The target is a bacterial HEAT repeat domain-containing protein.

Target sequence: MKFKNAFAPTEDELREWAKDPDAEYPDEMSQDWDLILADFDMAPTLITLACEESPNRKFFISCLYILAGDCVRVGVRKAAIEKVENLFKLVPKDAPKDLQLWIKRSQILFEQPSSYEYQGWGYGDLAYNSDT

Starting minibinder sequence: MLEIMLKALKELYEIAEEKGDKETYNEVKKYEGKIIKYLIEKANFIEKVAKKYNLDDEEGYEEFMTFLDRLILRVANRDKEKE

Predicted complex (target, then binder):
Amino acid sequence: MKFKNAFAPTEDELREWAKDPDAEYPDEMSQDWDLILADFDMAPTLITLACEESPNRKFFISCLYILAGDCVRVGVRKAAIEKVENLFKLVPKDAPKDLQLWIKRSQILFEQPSSYEYQGWGYGDLAYNSDT
Amino acid sequence: MLEIMLKALKELYEIAEEKGDKETYNEVKKYEGKIIKYLIEKANFIEKVAKKYNLDDEEGYEEFMTFLDRLILRVANRDKEKE
């Protein structure tokens, strides 16, 4: 599919992309589309799409891990932590377990920032490892 | 635009030194040449990303600088596995 602006895609565009198991990143994106989407303005959309069943839903959760990890990656950014904690309020009580795990892991990270590790948070690989 | 990208790299070094994070400092320094080359090669991509933010606003500027920090660290870590 083609995005009108892949740097700021709409929720409907991302929902269509999420349903295609053969979907690729937009042509103008390198391997770093997740870094662009890991943004506070995008986060409500990421949460919504993470709650919907699709082949690519874990990609949206990986963006959420990147966003939360940024709060402590190069120093503890308390204002950013508050923003992430407000996002937890958008997550339904019956949300998928992997999204609920994102909340729990983020809270532990904010209590113990030294637990940050780059592969899980910076690449968002924890989204694909929900077997605690 | 290159000046802003180099400022982000300098600030990353300064923050890592201030926090005593020798691992981050040494990793970025080890791959500094590759980081700078990548930033130059992807300058047009980075400029398009910059348009998402209001750089005249302090919060918008900080968000863009956070993106640059992510990208710098991802480039440094991208080649780590190929050593």
């Amino acid at each position: 599919m083609k995005f009108k602006n892949a740097f700021a895609p709409t929720e409907d565009e991302l929902r269509e992309w999420a349903k295609d198991p053969d979907a690729e990143y937009p042509d103008e994106m390198s391997q770093d589309w997740d870094l662009i989407l890991a943004d506070f303005d995008m986060a409500p959309t990421l949460i919504t799409l993470a709650c919907e069943e699709s082949p690519n839903r874990k990609f949206f959760i990986s963006c959420l891990y990147i966003l939360a990890g940024d709060c402590v990656r190069v120093g503890v950014r308390k204002a950013a932590i508050e923003k992430v904690e407000n996002l937890f309020k958008l997550v339904p009580k019956d949300a998928p377990k992997d999204l609920q795990l994102w909340i729990k892991r983020s809270q532990i990270l904010f209590e113990q920032p030294s637990s940050y590790e780059y592969q899980g948070w910076g690449y968002g690989d924890l989204a694909y490892n929900s077997d605690t | 635009m290159l000046e802003i990208m180099l400022k982000a790299l300098k600030e990353l070094y300064e923050i890592a030194e201030e926090k005593g994070d020798k691992e981050t400092y040494n990793e970025v320094k080890k791959y500094e040449g590759k980081i700078i080359k990548y930033l130059i090669e992807k300058a047009n991509f980075i400029e398009k990303v910059a348009k998402k933010y209001n750089l005249d606003d302090e919060e918008g500027y900080e968000e863009f600088m956070t993106f640059l920090d992510r990208l710098i660290l991802r480039v440094a870590n991208r080649d780590k596995e190929k050593e």

Every structure and binding outcome described here is computed, not measured.

## Variant 1: positions 45 and 52

Two mutations in the binder's second helix, phenylalanine 45 to tyrosine and lysine 52 to glutamate, are predicted to lower affinity relative to the template, the best design so far. Tyr45 covers the same target residues as before: Phe7, Met29 and Ile36. Glu52 trades a hydrogen bond to the target's Ile36 backbone for one to Asn5, and touches Phe7. Either mutation could be responsible, and the starting design remains the template.

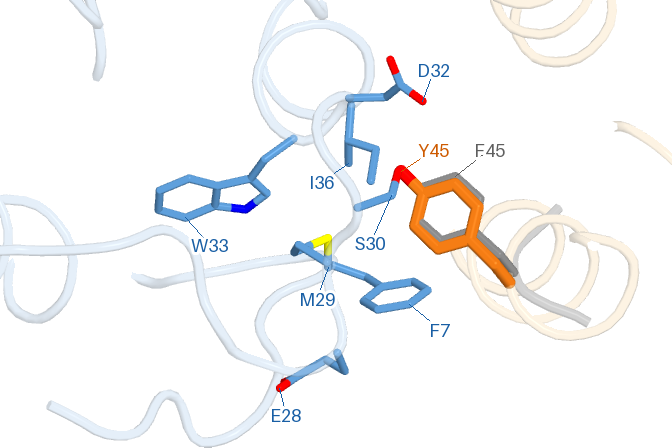
Phenylalanine 45 to tyrosine near target Phe7, Met29 and Ile36, with the old side chain gray, the new one orange and target residues blue. Only one of the repeated predictions is pictured each time, with dashes for its possible hydrogen bonds; the text counts only contacts that most of the models share.

## Variant 2: positions 19 and 69

Lysine 19 to methionine with aspartate 69 to glycine is likely neutral for binding. Both original residues only graze the target. Met19 settles against target Gly75, while binder Glu63 switches its salt bridge from target Lys83 to Arg77 and Thr66 loses a hydrogen bond. Gains and losses may cancel, and neither mutation is kept.

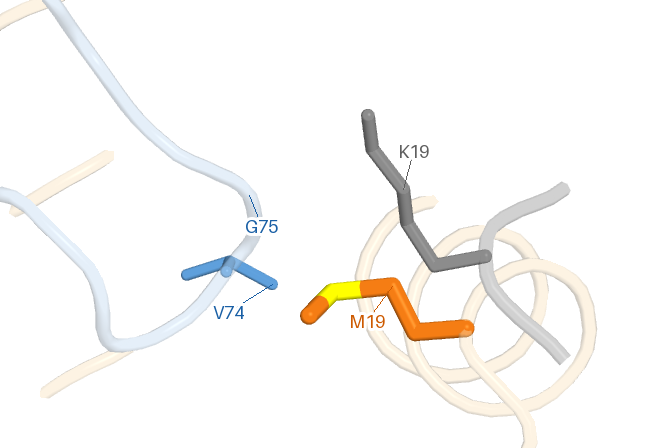
Lysine 19 to methionine beside target Val74 and Gly75.

## Variant 3: position 83

For glutamate 83 to aspartate, predicted affinity is essentially flat. Neither side chain at the binder's tail makes lasting contact with the target, so the template stands.

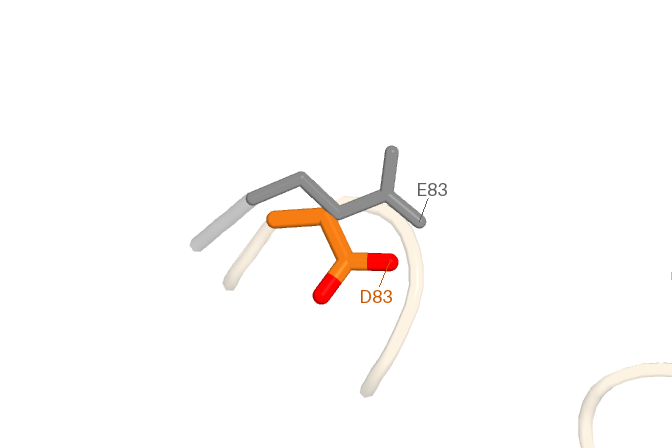
Glutamate 83 to aspartate, with no target residue near enough to show.

## Variant 4: positions 66 and 75

With threonine 66 to valine and valine 75 to threonine in its third helix, the binder appears to outbind the template in the prediction. Thr66 lies against target Asp70 and hydrogen-bonds to Arg77. Val66, similar in shape but nonpolar, rests on both, and its backbone hydrogen-bonds to target Arg73. Position 75 stays clear of the target, making Val66 the likelier cause, though it is not tested alone. Both mutations enter the template.

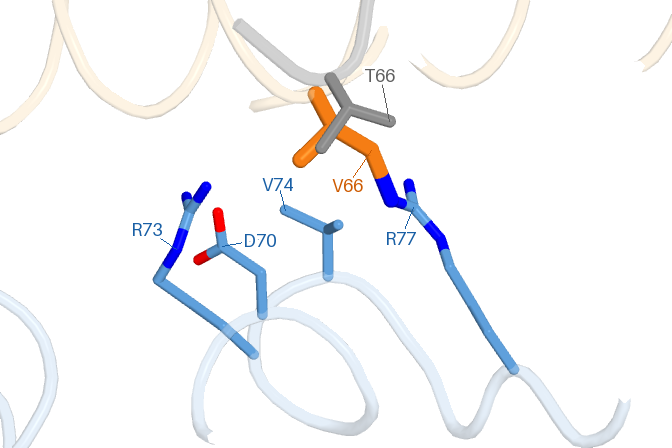
Threonine 66 to valine among target Asp70, Arg73, Val74 and Arg77.

## Variant 5: positions 45 and 77

Modelled engagement of the target intensifies greatly with phenylalanine 45 to asparagine and asparagine 77 to histidine. The smaller Asn45 gives up target Ile36 but keeps Phe7 and Met29, and binder Ile46 and Leu71 now reach Met29 too. Removing the ring may let the helices close around that methionine. His77 retains target Tyr118 but loses Tyr123 in this model. The pair shares the credit and is carried forward.

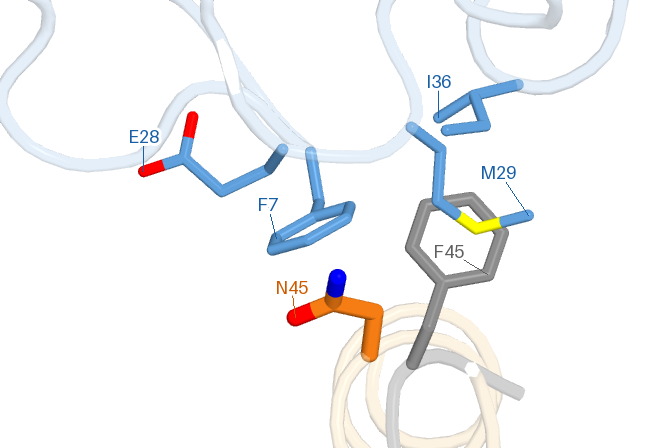
Phenylalanine 45 to asparagine near target Phe7, Glu28, Met29 and Ile36.

## Variant 6: position 78

The arginine 78 to proline variant is expected to lose affinity. Arg78, late in the third helix, hydrogen-bonds to target Gln31 and forms a salt bridge with Asp32. Proline does neither and also tends to disrupt helices, so either effect could explain the loss. Arg78 stays.

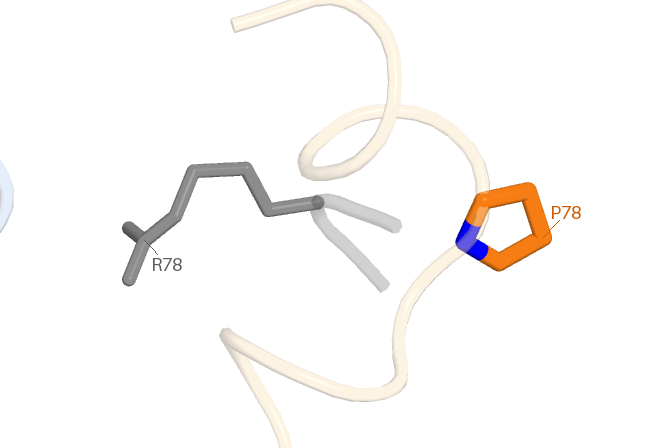
Arginine 78 to proline, with the old binder overlaid on the new pose and no target residue near enough to show.

## Variant 7: positions 71 and 73

Leucine 71 to phenylalanine with leucine 73 to lysine is likely very detrimental to binding. Phe71 leaves target Met29 for Leu35 and Ile36, while Lys73 still meets target Tyr118. Binder Asn45 also loses Met29, and Tyr38 loses its hydrogen bond to target Asp32. The ring may be too bulky here, although lysine could contribute. Both are discarded.

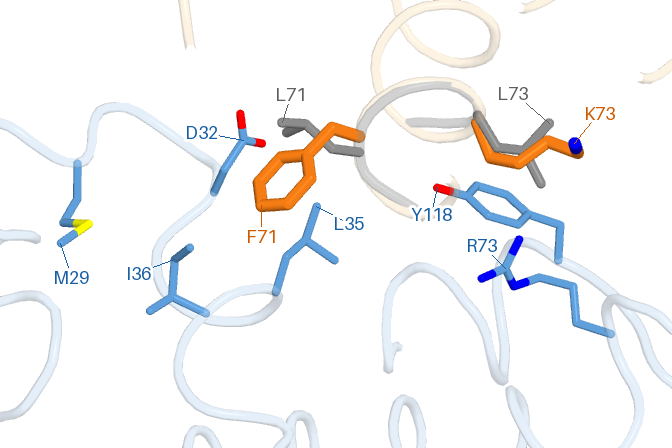
Leucine 71 to phenylalanine and leucine 73 to lysine, with target Met29, Asp32, Leu35, Ile36, Arg73 and Tyr118.

## Variant 8: positions 45 and 73

For asparagine 45 to tyrosine with leucine 73 to aspartate, computed affinity is sharply down. Tyr45 gains a hydrogen bond to target Asp32, and Asp73 a salt bridge with target Arg73. However, binder positions 45, 46 and 71 all lose target Met29, suggesting that the new polar contacts cannot replace that packing. The template is unchanged.

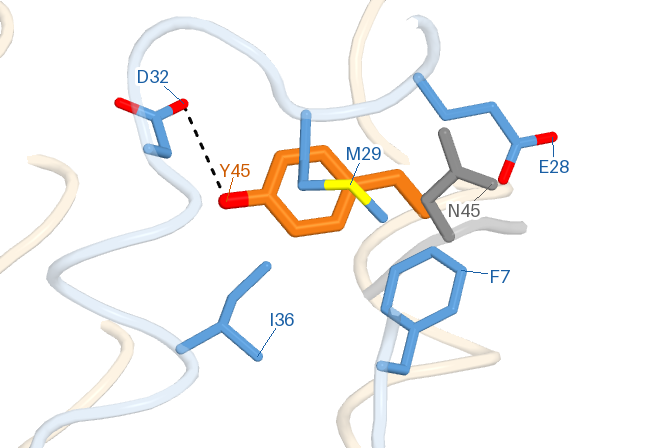
Asparagine 45 to tyrosine near target Phe7, Met29, Asp32 and Ile36.

## Variant 9: position 53

With tyrosine 53 to glutamine, the modelled binder falls far short of the template. This loop tyrosine only brushes target Asp39, so its direct contact hardly explains the result. Binder Asn45 and Ile46 lose target Met29, and Ile15 loses target Val74. The ring may help hold the binder's helices in position, and it is retained.

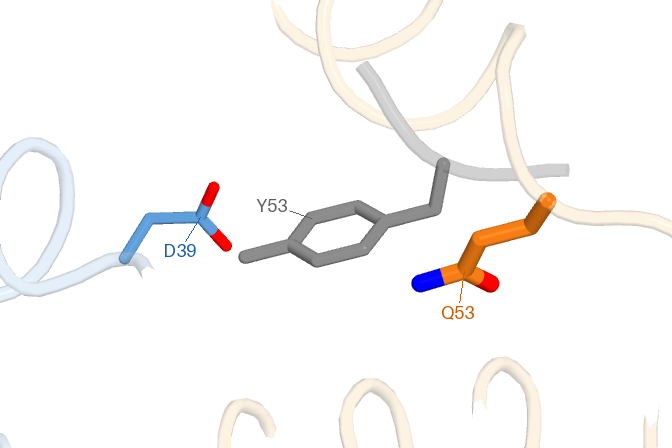
Tyrosine 53 to glutamine beside target Asp39.

## Variant 10: positions 49 and 73

Predicted engagement wanes severely with valine 49 to lysine and leucine 73 to tyrosine. Val49 sits on the target's hydrophobic Phe7 and Ile36. Lys49 gains a salt bridge with target Asp39 and a hydrogen bond to the Ile36 backbone, but leaves Phe7, as does binder Lys52. Tyr73 adds contact with target Arg73. Lost nonpolar packing may outweigh these gains, and the pair is dropped.

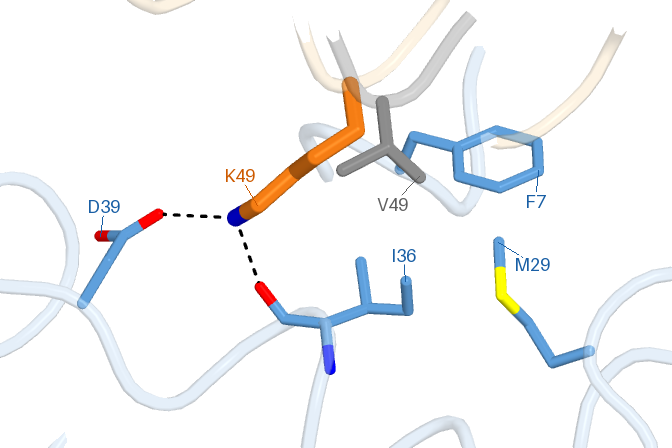
Valine 49 to lysine among target Phe7, Met29, Ile36 and Asp39.

## Variant 11: positions 19 and 71

The variant combining lysine 19 to leucine and leucine 71 to lysine is predicted to lose much of its affinity. Leu19 has no lasting target contact. Lys71 pairs with target Asp32 but abandons Met29, and binder Tyr38 loses its bond to Asp32. As with phenylalanine, replacing Leu71 coincides with poorer packing on Met29. Neither mutation is adopted.

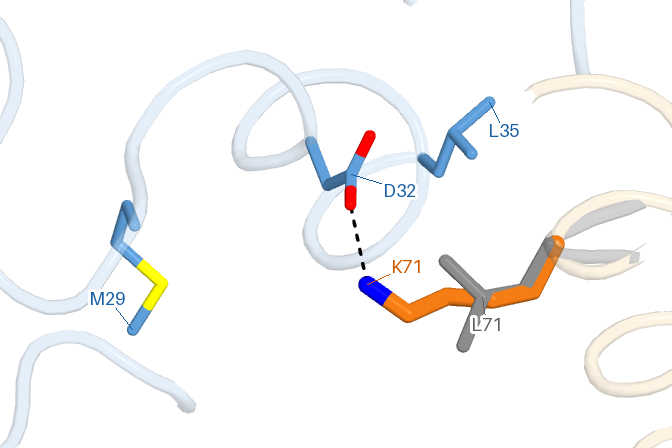
Leucine 71 to lysine near target Met29, Asp32 and Leu35.

## Variant 12: positions 73 and 74

Leucine 73 to valine with arginine 74 to glutamate is likely to harm binding badly. Val73 keeps target Tyr118. Arg74 forms salt bridges with target Asp32 and Asp34 and hydrogen-bonds to the backbones of Gln31 and Gly122. Glutamate loses all of these and brings negative charge to an acidic site, probably the main cost. The template stands.

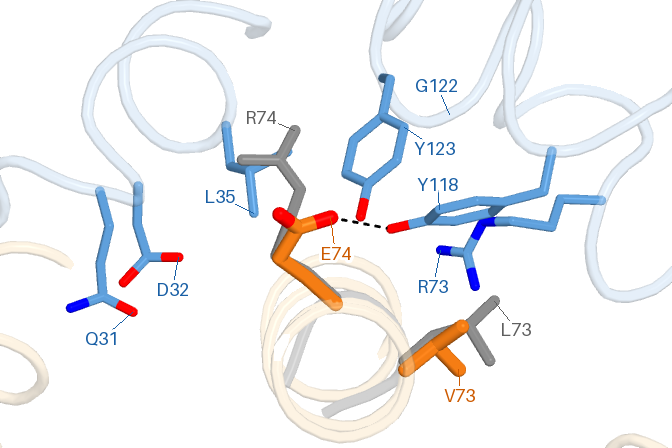
Arginine 74 to glutamate and leucine 73 to valine, with target Gln31, Asp32, Arg73, Tyr118, Gly122 and Tyr123.

## Variant 13: positions 46 and 73

For isoleucine 46 to valine with leucine 73 to valine, predicted affinity is down. Val73 again touches target Tyr118, but Val46, one carbon shorter than isoleucine, no longer reaches target Met29. Binder Asn45 and Leu71 lose it too, suggesting that these contacts depend on one another, though Val73 may share the blame. Neither is kept.

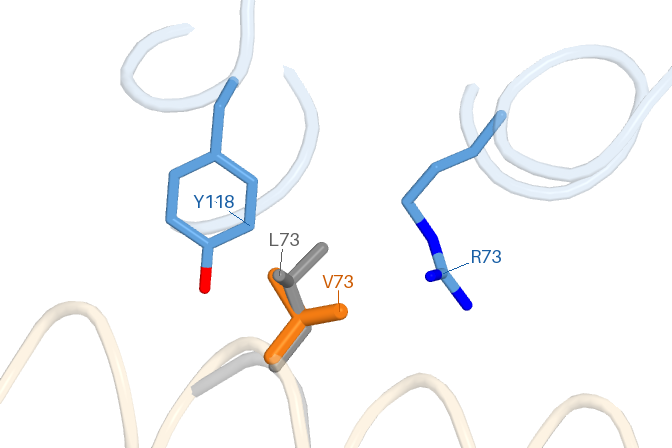
Leucine 73 to valine beside target Arg73 and Tyr118.

## Variant 14: position 69

With aspartate 69 to tryptophan, the binder appears to match the template's computed affinity. The large ring rests on target Val74, which aspartate only skims, and binder Leu12 joins it. Elsewhere, binder Lys52 loses packing against target Phe7. The extra nonpolar contact brings no clear benefit, so Asp69 remains.

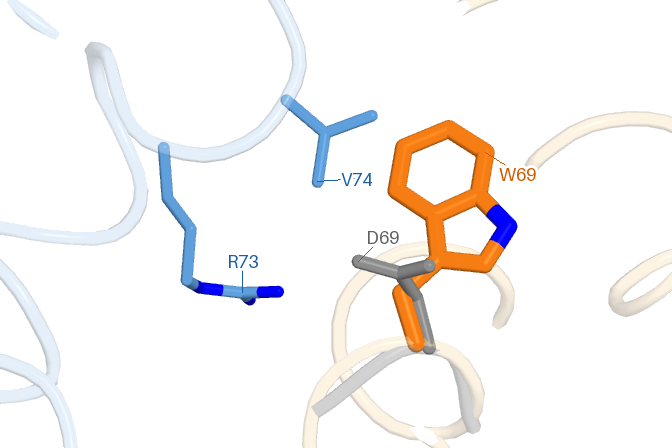
Aspartate 69 to tryptophan beside target Arg73 and Val74.

## Variant 15: position 15

Modelled engagement strengthens with isoleucine 15 to arginine, in the first helix. Both side chains lie against target Val74, so the contacts do not explain the gain. The target's net negative charge may favor an added positive residue. Arg15 joins the template.

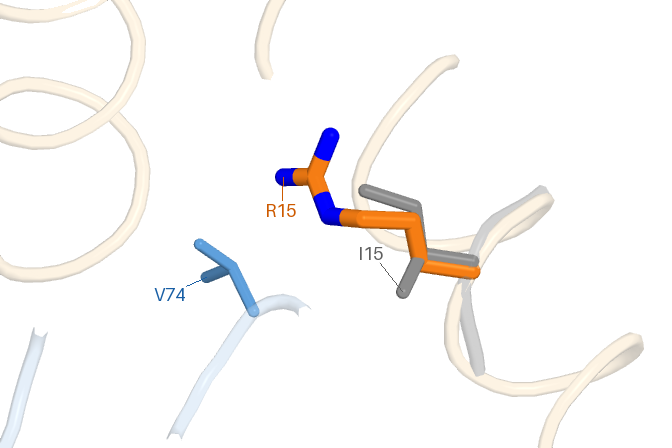
Isoleucine 15 to arginine against target Val74.

## Variant 16: position 73

The leucine 73 to phenylalanine variant is expected to bind less tightly. The ring keeps target Tyr118 and adds target Arg73, but binder Lys19 loses its hydrogen bond to that arginine's backbone. Binder Glu63 also shifts from target Arg77 to Lys83. The ring may disturb neighboring contacts, and leucine stays.

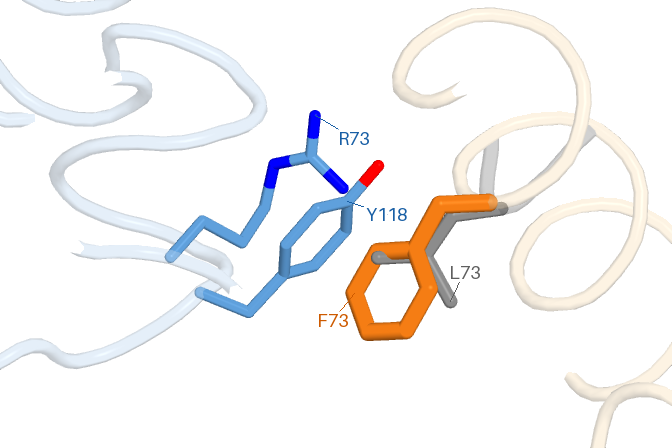
Leucine 73 to phenylalanine beside target Arg73 and Tyr118.

## Variant 17: positions 45 and 77

Asparagine 45 to tryptophan with histidine 77 to methionine is likely unfavorable for binding. Trp45 reaches target Asp32, Ile36 and the Glu28 backbone, but binder positions 42, 45, 46 and 71 all lose Met29. His77 touches both target Tyr118 and Tyr123 in this template, whereas methionine keeps only Tyr118. Either loss could matter, and both mutations are dropped.

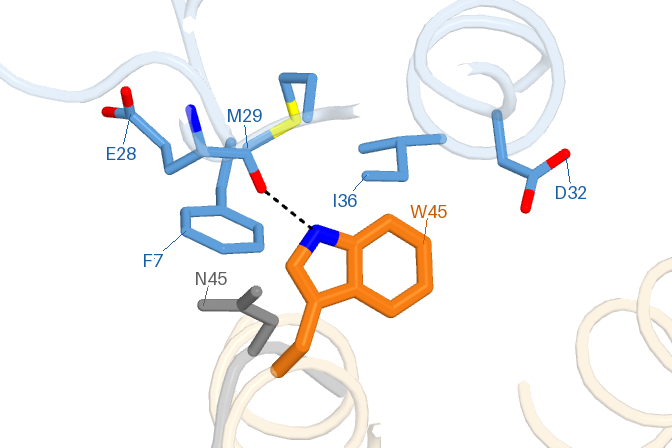
Asparagine 45 to tryptophan near target Phe7, Glu28, Met29, Asp32 and Ile36.

## Variant 18: position 45

For asparagine 45 to leucine, computed affinity drops steeply. Leucine keeps target Phe7 and Met29 and adds Glu28, yet binder Lys42 and Ile46 lose Met29. This lone mutation shows that the position matters in itself, plausibly because larger, nonpolar side chains keep their neighbors off the methionine. Asn45 stays.

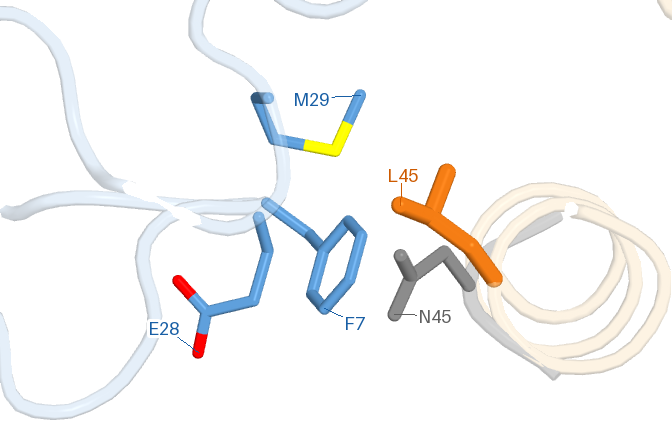
Asparagine 45 to leucine near target Phe7, Glu28 and Met29.

## Variant 19: positions 49 and 74

With valine 49 to isoleucine and arginine 74 to methionine, the binder is predicted to underperform the template by far. Ile49 preserves valine's contacts. Met74 still lies on target Leu35 and Tyr123 but loses arginine's salt bridges and hydrogen bonds. Together with the glutamate variant, this suggests that the site needs positive charge, though neither mutation at 74 is tested alone. The pair is discarded.

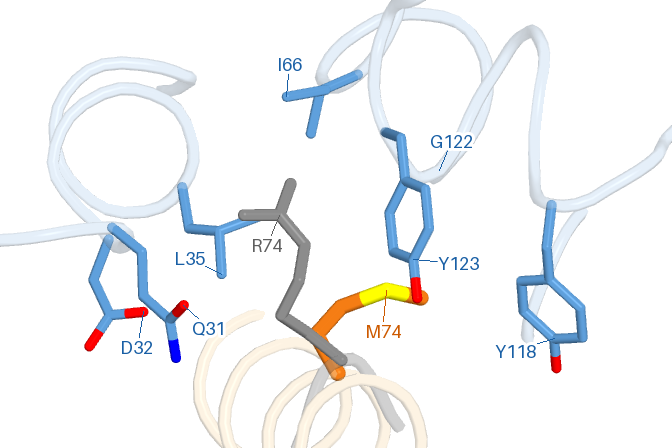
Arginine 74 to methionine among target Gln31, Asp32, Leu35, Gly122 and Tyr123.

## What the target favors

The best design is variant 15, predicted to bind far better than the start through a confidently modelled interface. It carries Arg15, Asn45, Val66, Thr75 and His77.

Final sequence: MLEIMLKALKELYERAEEKGDKETYNEVKKYEGKIIKYLIEKANNIEKVAKKYNLDDEEGYEEFMVFLDRLILRTAHRDKEKE

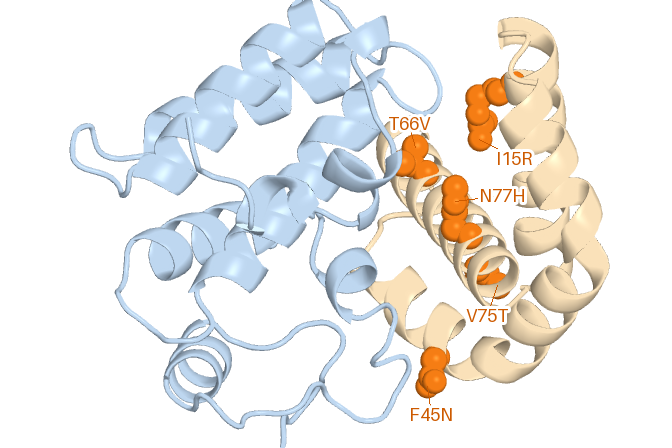
The final complex, with the target pale blue, the binder pale orange and side chains that differ from the start as orange spheres.

The predictions favor close packing around target Met29, Phe7 and Ile36, supplied by a compact, polar Asn45 and the aliphatic Ile46, Val49 and Leu71. They also favor positive charge at the target's acidic patch, with binder Arg74 bridging Asp32 and Asp34, and Arg78 engaging Asp32 and Gln31. Binder Arg70 pairs with target Asp70 in the final model but is never varied.

Around this core, the preferred binder has Leu73 and His77 on target Tyr118, Val66 against target Asp70 and Arg77, Arg15 on target Val74, and an aromatic Tyr53 in the loop. Positions 69 and 83 appear tolerant. The predictions argue against larger side chains at 45, a ring at 73, removing the charge at 74 or 78, and any new salt bridge that comes at the expense of packing on target Met29 or Phe7.